# Fitting a minibinder to a putative aspartyl/asparaginyl beta-hydroxylase

A lone arginine sits in a loop of our site, the only positive charge on a largely helical surface of glutamates, other polar residues and nonpolar side chains. The target is a putative aspartyl/asparaginyl beta-hydroxylase from unclassified Candidatus Dadabacteria, possibly just one domain of it.

Here is the target: MYSEGYSNLSQGKYKDAREQFELFISKYPNSSKAPDAQYWIAETYYREGNFEEAILEFQGFIEAYPRDSKVPLAYLKQGLSLINIGRKEEARIFLQTLIDKYPQSEEAKVAQEKLKGLAGKR

And here is our starting binder, 71 residues long: SPARARFFARERVRFTAGSRRELGPAVSRREIVVQFLLFIHRVKQQGPDADVEAVFRRHFAEFVREFRASQ

Structure prediction before any mutation:
């Protein structure tokens, strides 16, 4: 289930990957891999350009696994998704939230650079 | 705070297909997602609230399901 989901993800078979990750989480909700499987579901939507779905799934990940090491990355991907749908002002809000909550993260550094780019394009 | 949790539950209903009347028929799926995300952000800025978190967890999955069904 998890390994098949990841293999499908690597092949760009995003719907098949989501199905395998969803089945894995349903059957093994307490697995140490469940947070990663949930993250990958959101990432598949992001990679196929389904940014509205990606935003929702990244939010679901953050709420389910608030202490997971991928939380800063999920915030960053939400901000990038908002940029991709033309919602730059909202993206600023969520990128700033990432910076405020995780100021030492690599993702916060990326968010700072993104905010500079948005300000230049007012 | 049971009051905050009840408020959150009521506000969340505004974003479902059954509550589109409050958002207006011209509201795009994109706008629905963005407004829901902003609503979550606003609620969380008020600080942690165990009652709100319990209601949120229950209703978030319902919102996503209804959003996907509405195409």

Every structure and outcome here is computed, and none is measured. Each mutant is made from the best binder so far, the working design, and compared with it. Edited residues always belong to the binder, and the residues they touch to the target.

## Mutant 1

We begin with Arg30 to Tyr, Leu37 to Lys, Lys44 to Pro and Phe63 to Leu. Arg30 and Lys44 form salt bridges with the target's Glu52 and Glu63, Phe63 rests on Leu56, and Leu37 nestles among Ile55, Gln59, Leu82 and Phe94.

The predicted hold on the target is far looser, and no reliable pose emerges. A charge in a greasy pocket and a proline in helix 2 are both plausible causes.

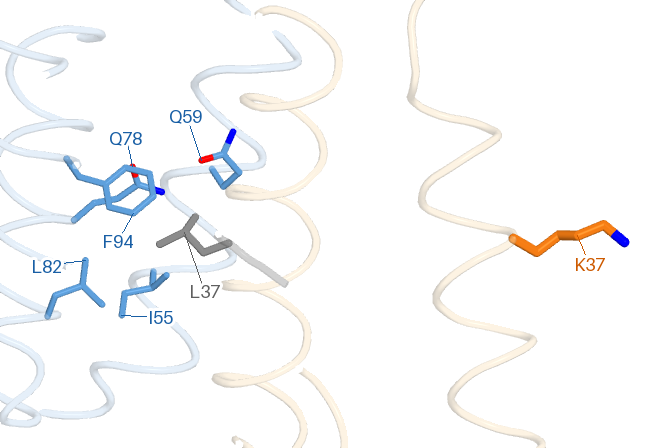
Leu37 to Lys, overlaid on the earlier pose near Ile55, Gln59, Leu82 and Phe94, with the old side chain gray, the new one orange and target residues blue. Throughout, dashed lines are the polar contacts of just the one model drawn; some don't hold up in repeat predictions, and the text doesn't count them.

## Mutant 2

Next is Leu38 to Asp, where the leucine lies against the target's Glu90.

This binder is predicted to bind much more loosely. Its placement is uncertain, but aspartate would trade nonpolar surface for a negative charge beside a glutamate.

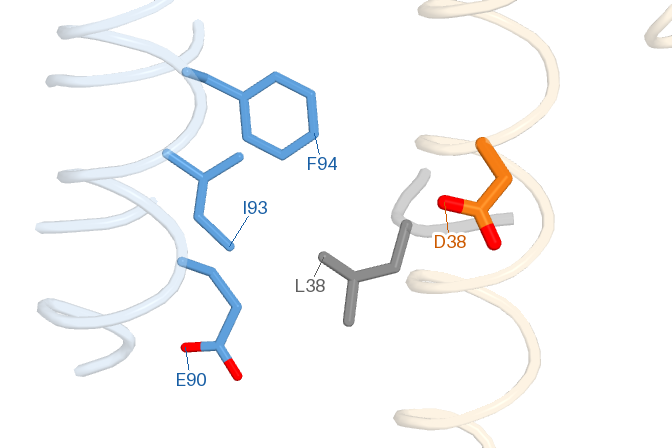
Leu38 to Asp, overlaid on the earlier pose near the target's Glu90, Ile93 and Phe94.

## Mutant 3

Now take Val34 to Asp and Phe56 to Arg. The valine touches the target's Arg87 and Glu90, and the phenylalanine touches Glu63.

In the prediction, the pair badly underperforms the working design, without a dependable pose. Each new charge has a possible partner nearby, but that may not repay the lost nonpolar packing.

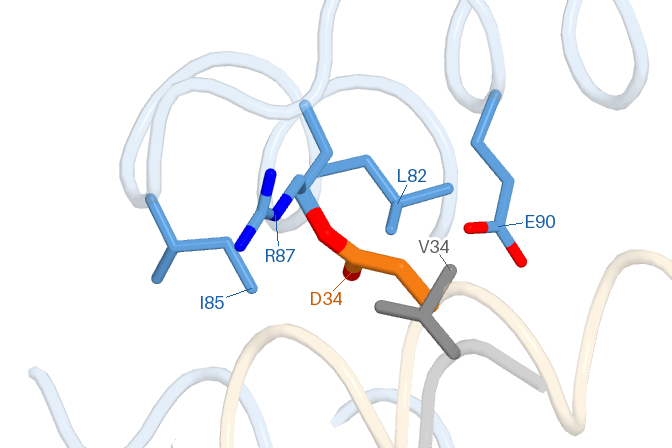
Val34 to Asp beside the target's Leu82, Ile85, Arg87 and Glu90.

## Mutant 4

Val34 to Asp returns with His41 to Gln, Phe60 to Thr and Arg68 to His. His41 sits on the target's Ile93 and Phe94, Phe60 covers Gln59 and Gly60, and Arg68 pairs with Glu53 and Glu57.

These edits render the binder far less potent in the model, and its position is unresolved. Asp34 is a recurring suspect, though it is never tested alone.

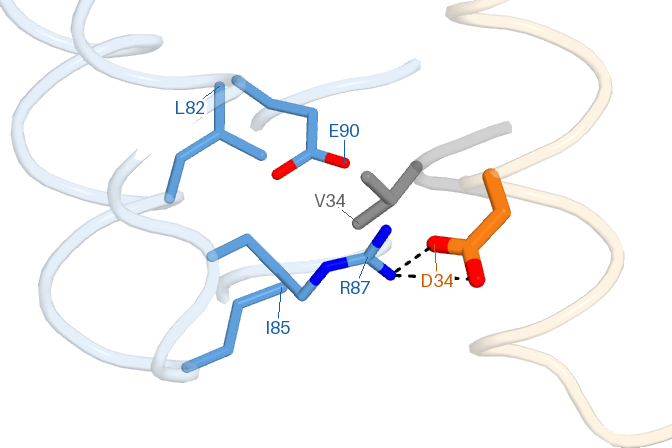
Val34 to Asp, with the target's Leu82, Ile85, Arg87 and Glu90.

## Mutant 5

Consider Glu31 to Val. This glutamate forms a salt bridge with that lone target arginine, Arg87.

Against the target, the mutant is predicted to perform worse than the working design. No trustworthy pose results, but valine cannot make that bridge, which likely explains the loss.

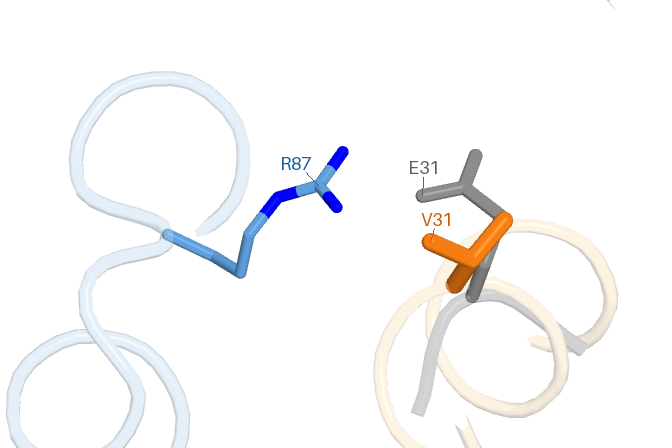
Glu31 to Val opposite the target's Arg87.

## Mutant 6

In helix 3 we have Phe56 to Glu and Phe63 to Leu. The rings lie against the target's Glu63 and Leu56, respectively.

Affinity is estimated to be far lower than the working design's, with no settled pose. Facing one glutamate with another may hurt, as may losing two rings that could support the fold.

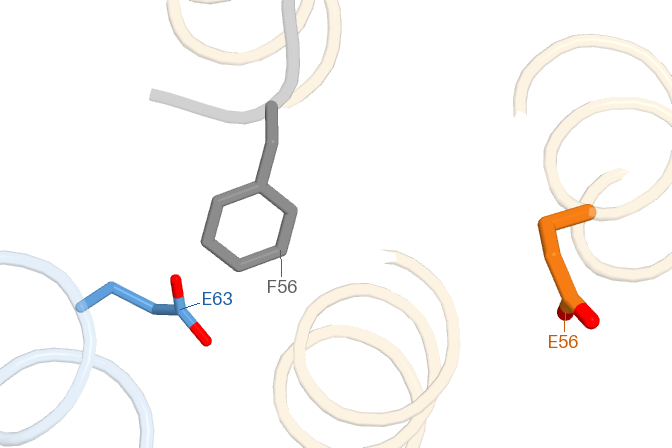
Phe56 to Glu, overlaid on the earlier pose beside the target's Glu63.

## Mutant 7

Arg30 to Asp reverses a charge. The arginine pairs with the target's Glu52 and leans on Ile85.

The modelled hold becomes far tighter, and this is our new working design.

Asp30 sits close to Glu52 despite their like charges, so local chemistry hardly explains the gain. Elsewhere, helix 3's Phe56 and Phe60 lose their contacts, while the binder's Ser1 makes backbone hydrogen bonds with the target's Glu63 and Ala64, and Arg4 meets Glu63. Perhaps a shorter side chain lets the binder settle differently.

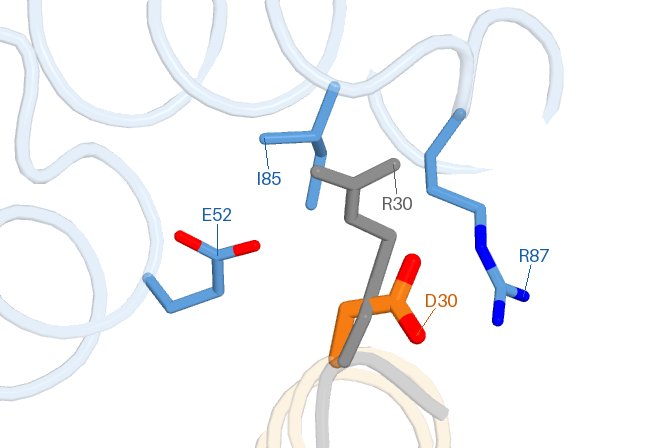
Arg30 to Asp among the target's Glu52, Ile85 and Arg87.

## Mutant 8

Asp30 to Arg, at the contact with target Glu52, comes with Ala3 to Glu, Glu11 to Lys and His59 to Phe. Those three have no lasting target contacts.

Binding is predicted to be much looser. Arg30 regains its salt bridge and hydrogen-bonds to the backbone of Ile85, but the binder's Ser1 and Arg4 let go, and its Glu53 approaches the target's Glu63. This looks like the previous shift reversed, although the other edits may contribute.

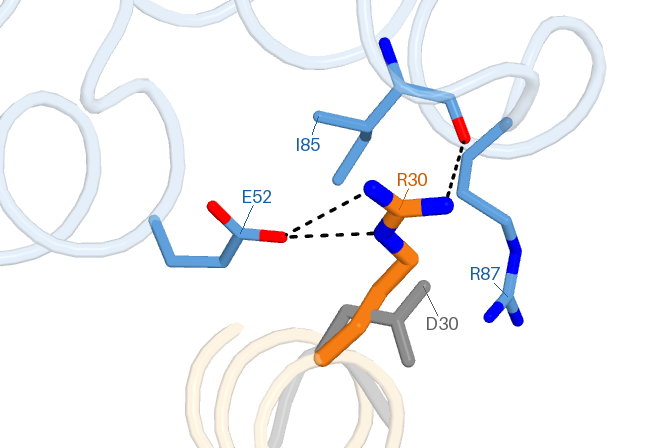
Asp30 to Arg among the target's Glu52, Ile85 and Arg87.

## Mutant 9

Now come Phe8 to Tyr, Pro25 to Asp, His41 to Lys and Lys44 to Asn. Phe8 covers the target's Gln59, Gly60 and Glu63, His41 rests on Ile93 and Phe94, and Lys44 pairs with Glu63. Pro25, in a loop, has no steady partner.

The mutant is predicted to outperform the working design, and we keep all four edits.

Tyr8 retains the ring's packing and adds a hydrogen bond to the backbone of target Leu56. Lys41 also keeps its packing while reaching Thr97, and Asn44 hydrogen-bonds to Glu63. The binder's Asp30 now pairs with Arg87, while Leu37 loses Leu82 and Leu38 loses Glu90. The new polar contacts plausibly help, but we cannot credit any one edit.

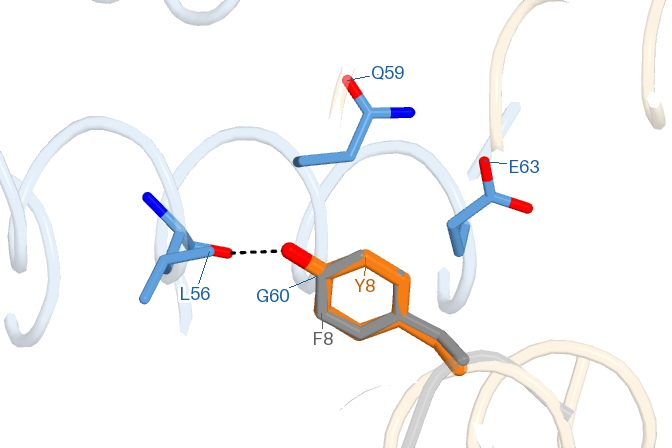
Phe8 to Tyr against the target's Leu56, Gln59, Gly60 and Glu63.

## Mutant 10

Take Tyr8 to Phe and Leu37 to Phe. The tyrosine bonds to the backbone of target Leu56, and the leucine fits against Ile55, Gln59 and Phe94.

The pair renders the binder far less potent by prediction, leaving its pose undetermined. Earlier designs dock with Phe8, so crowding at 37 is a reasonable suspicion, alongside the missing hydroxyl.

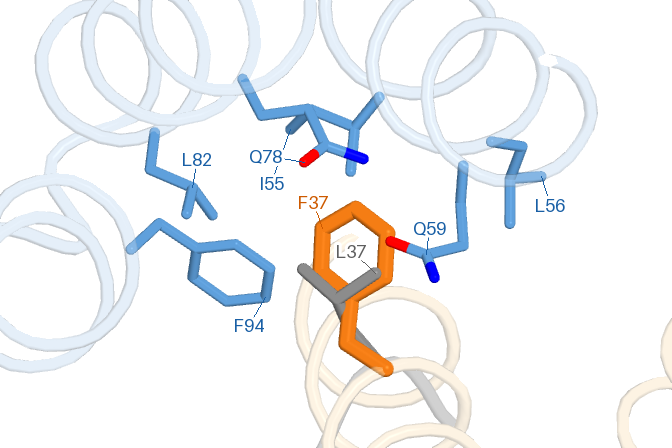
Leu37 to Phe among the target's Ile55, Gln59, Leu82 and Phe94.

## Mutant 11

Lys41 to Pro replaces a side chain that lies across the target's Ile93 and Phe94 and bonds to Thr97.

In the model, this mutant performs far worse than the working design. Proline still touches Ile93 and Phe94, but the Thr97 bond disappears, the binder shifts, and its Ser1 and Ala5 lose their contacts. Proline lacks the backbone hydrogen a helix needs, so helix 2 probably distorts.

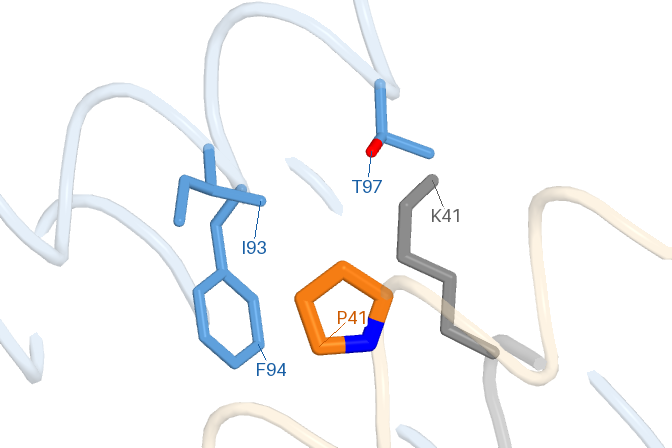
Lys41 to Pro beside the target's Ile93, Phe94 and Thr97.

## Mutant 12

We combine Tyr8 to Ile, Asp30 to Leu, Phe36 to Arg and Lys41 to Ala. Tyr8 and Phe36 both contact the target's Leu56, Asp30 pairs with Arg87, and Lys41 reaches Ile93, Phe94 and Thr97.

Estimated affinity falls far below the working design's, and no convincing pose appears. Losing two rings and several polar contacts at once is probably too much.

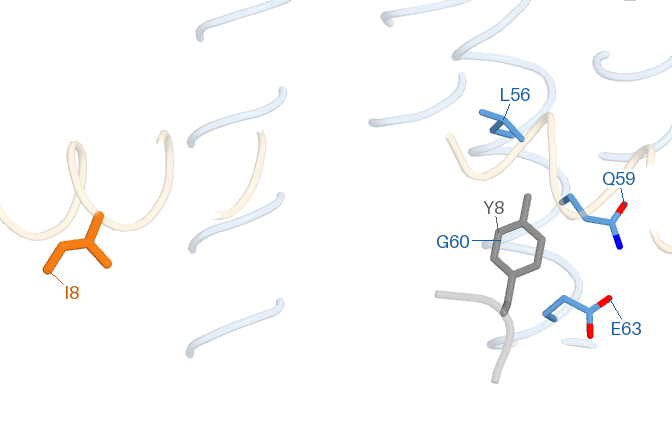
Tyr8 to Ile, overlaid on the earlier pose near the target's Leu56, Gln59, Gly60 and Glu63.

## Mutant 13

Here we have Ala5 to Phe, Asp30 to Trp, Glu31 to Trp and Asn44 to His. Ala5 touches the target's Ala64, both acids pair with Arg87, and Asn44 bonds to Glu63.

The computed hold is far looser. Trp30 lies against Glu52 and Arg87, Trp31 only grazes Arg87, and Phe5 and His44 find no steady partners. Bulk seems a poor substitute for the lost polar contacts.

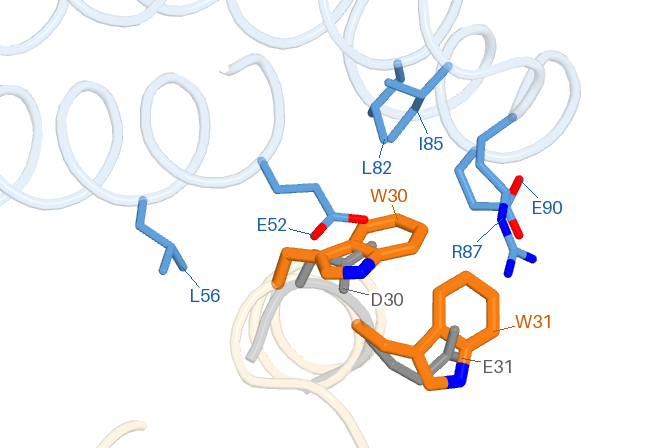
Asp30 to Trp and Glu31 to Trp near the target's Glu52, Ile85 and Arg87, with the old binder overlaid on the new pose.

## Mutant 14

Next come Ser1 to Leu, Arg12 to Phe, Asp30 to Tyr and Leu37 to Met. Ser1 bonds to the target's backbone at Glu63 and Ala64, Arg12 pairs with Glu53 and Glu57, Asp30 pairs with Arg87, and Leu37 meets Ile55, Gln59 and Phe94.

This binder is expected to bind much more loosely, and cannot be placed with confidence. Removing the salt bridges from 12 and 30 is one plausible cause.

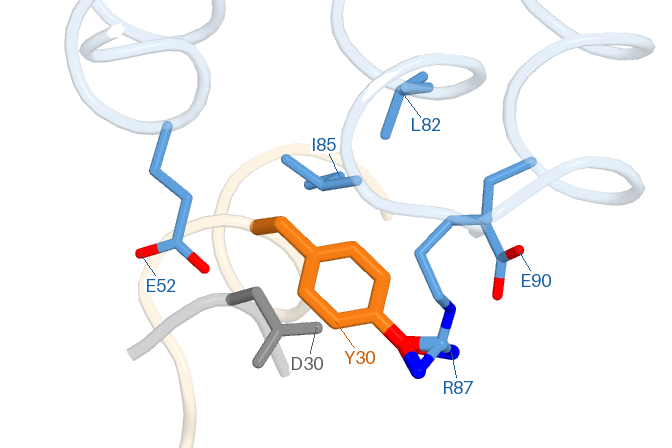
Asp30 to Tyr near the target's Glu52, Ile85 and Arg87.

## Mutant 15

Consider Asp30 to Ser with Ala54 to Glu. The aspartate touches the target's Glu52 and pairs with Arg87, while Ala54 has no regular contact.

The mutant outperforms the working design in the prediction, and both edits carry forward.

Ser30 gives up the salt bridge but hydrogen-bonds to Glu52, and the binder's Val33 now touches that glutamate too. A small neutral donor may suit this spot better than an acid. Glu54 finds no steady partner, though it could help indirectly.

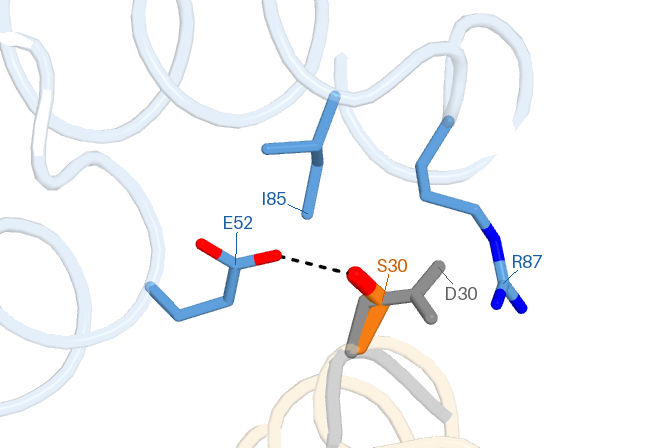
Asp30 to Ser among the target's Glu52, Ile85 and Arg87.

## Mutant 16

Now take Arg4 to Thr, Ser30 to Pro, Glu31 to Arg and Phe36 to Tyr. The old residues contact the target's Glu63, Glu52, Arg87 and Leu56, respectively.

The edits render the binder far less potent in the model, and it docks differently. Pro30 lands on the target's Tyr75, Ile93, Phe94 and Thr97, and Arg31 pairs with Glu63. Thr4 loses contact, and Tyr36 just brushes Arg87 and Glu90. Repulsion between Arg31 and Arg87 may help drive the move.

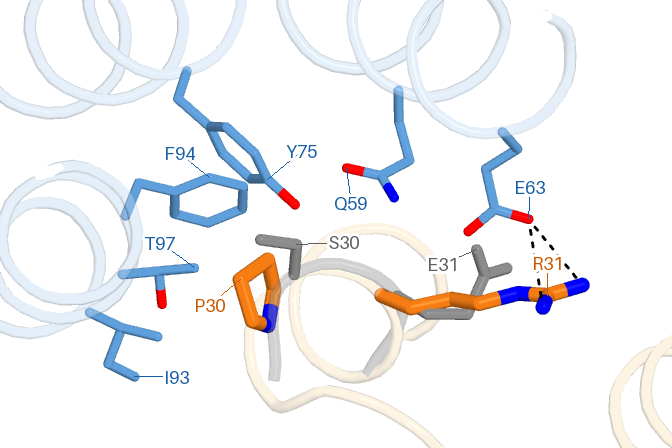
Ser30 to Pro and Glu31 to Arg near the target's Glu63, Tyr75, Ile93 and Phe94, with the old binder overlaid on the new pose.

## What this target wants

The best design overall is mutant 15: SPARARFYARERVRFTAGSRRELGDAVSRSEIVVQFLLFIKRVNQQGPDADVEEVFRRHFAEFVREFRASQ

It carries Phe8 to Tyr, Pro25 to Asp, Arg30 to Ser, His41 to Lys, Lys44 to Asn and Ala54 to Glu. Its interface is confidently modelled, and it is predicted to bind far better than the start.

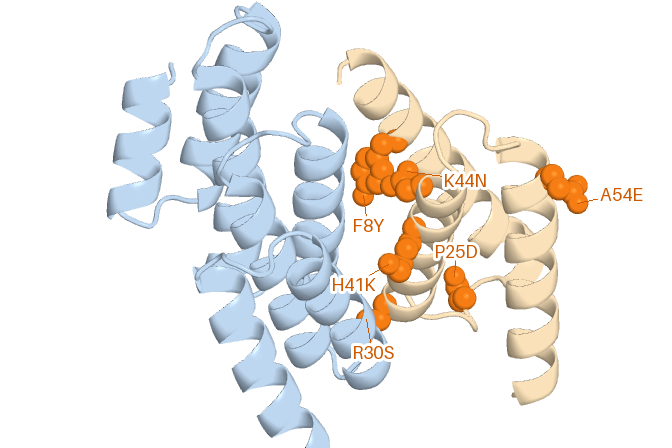
The final complex, with the target pale blue, the binder pale orange and side chains that differ from the start as orange spheres.

The predictions favor a nonpolar face on helix 2. The binder's Val33, Phe36, Leu37 and Leu38 cover the target's Ile55, Leu56 and Phe94, with Val34 against Arg87 and Glu90 and Ile40 against Gln59. Helix 1 adds Tyr8, whose ring lies over Gly60 and whose hydroxyl can reach the backbone of Leu56.

Around that core, they favor matched polar partners. The binder's Arg4, Arg12 and Arg29 meet target glutamates, and Glu31 meets Arg87. Position 30 does best with a small polar side chain beside Glu52. Lys41 spans Ile93 and Phe94 to reach Thr97, while Asn44 and the backbone of Ser1 bond to the target's Glu63.

Single edits argue against an acid at 38, valine in place of the acid at 31, proline at 41 and arginine at 30. Combined edits warn, less firmly, against charges at 34, 36 or 37, a ring at 37, and other bulky residues at 30.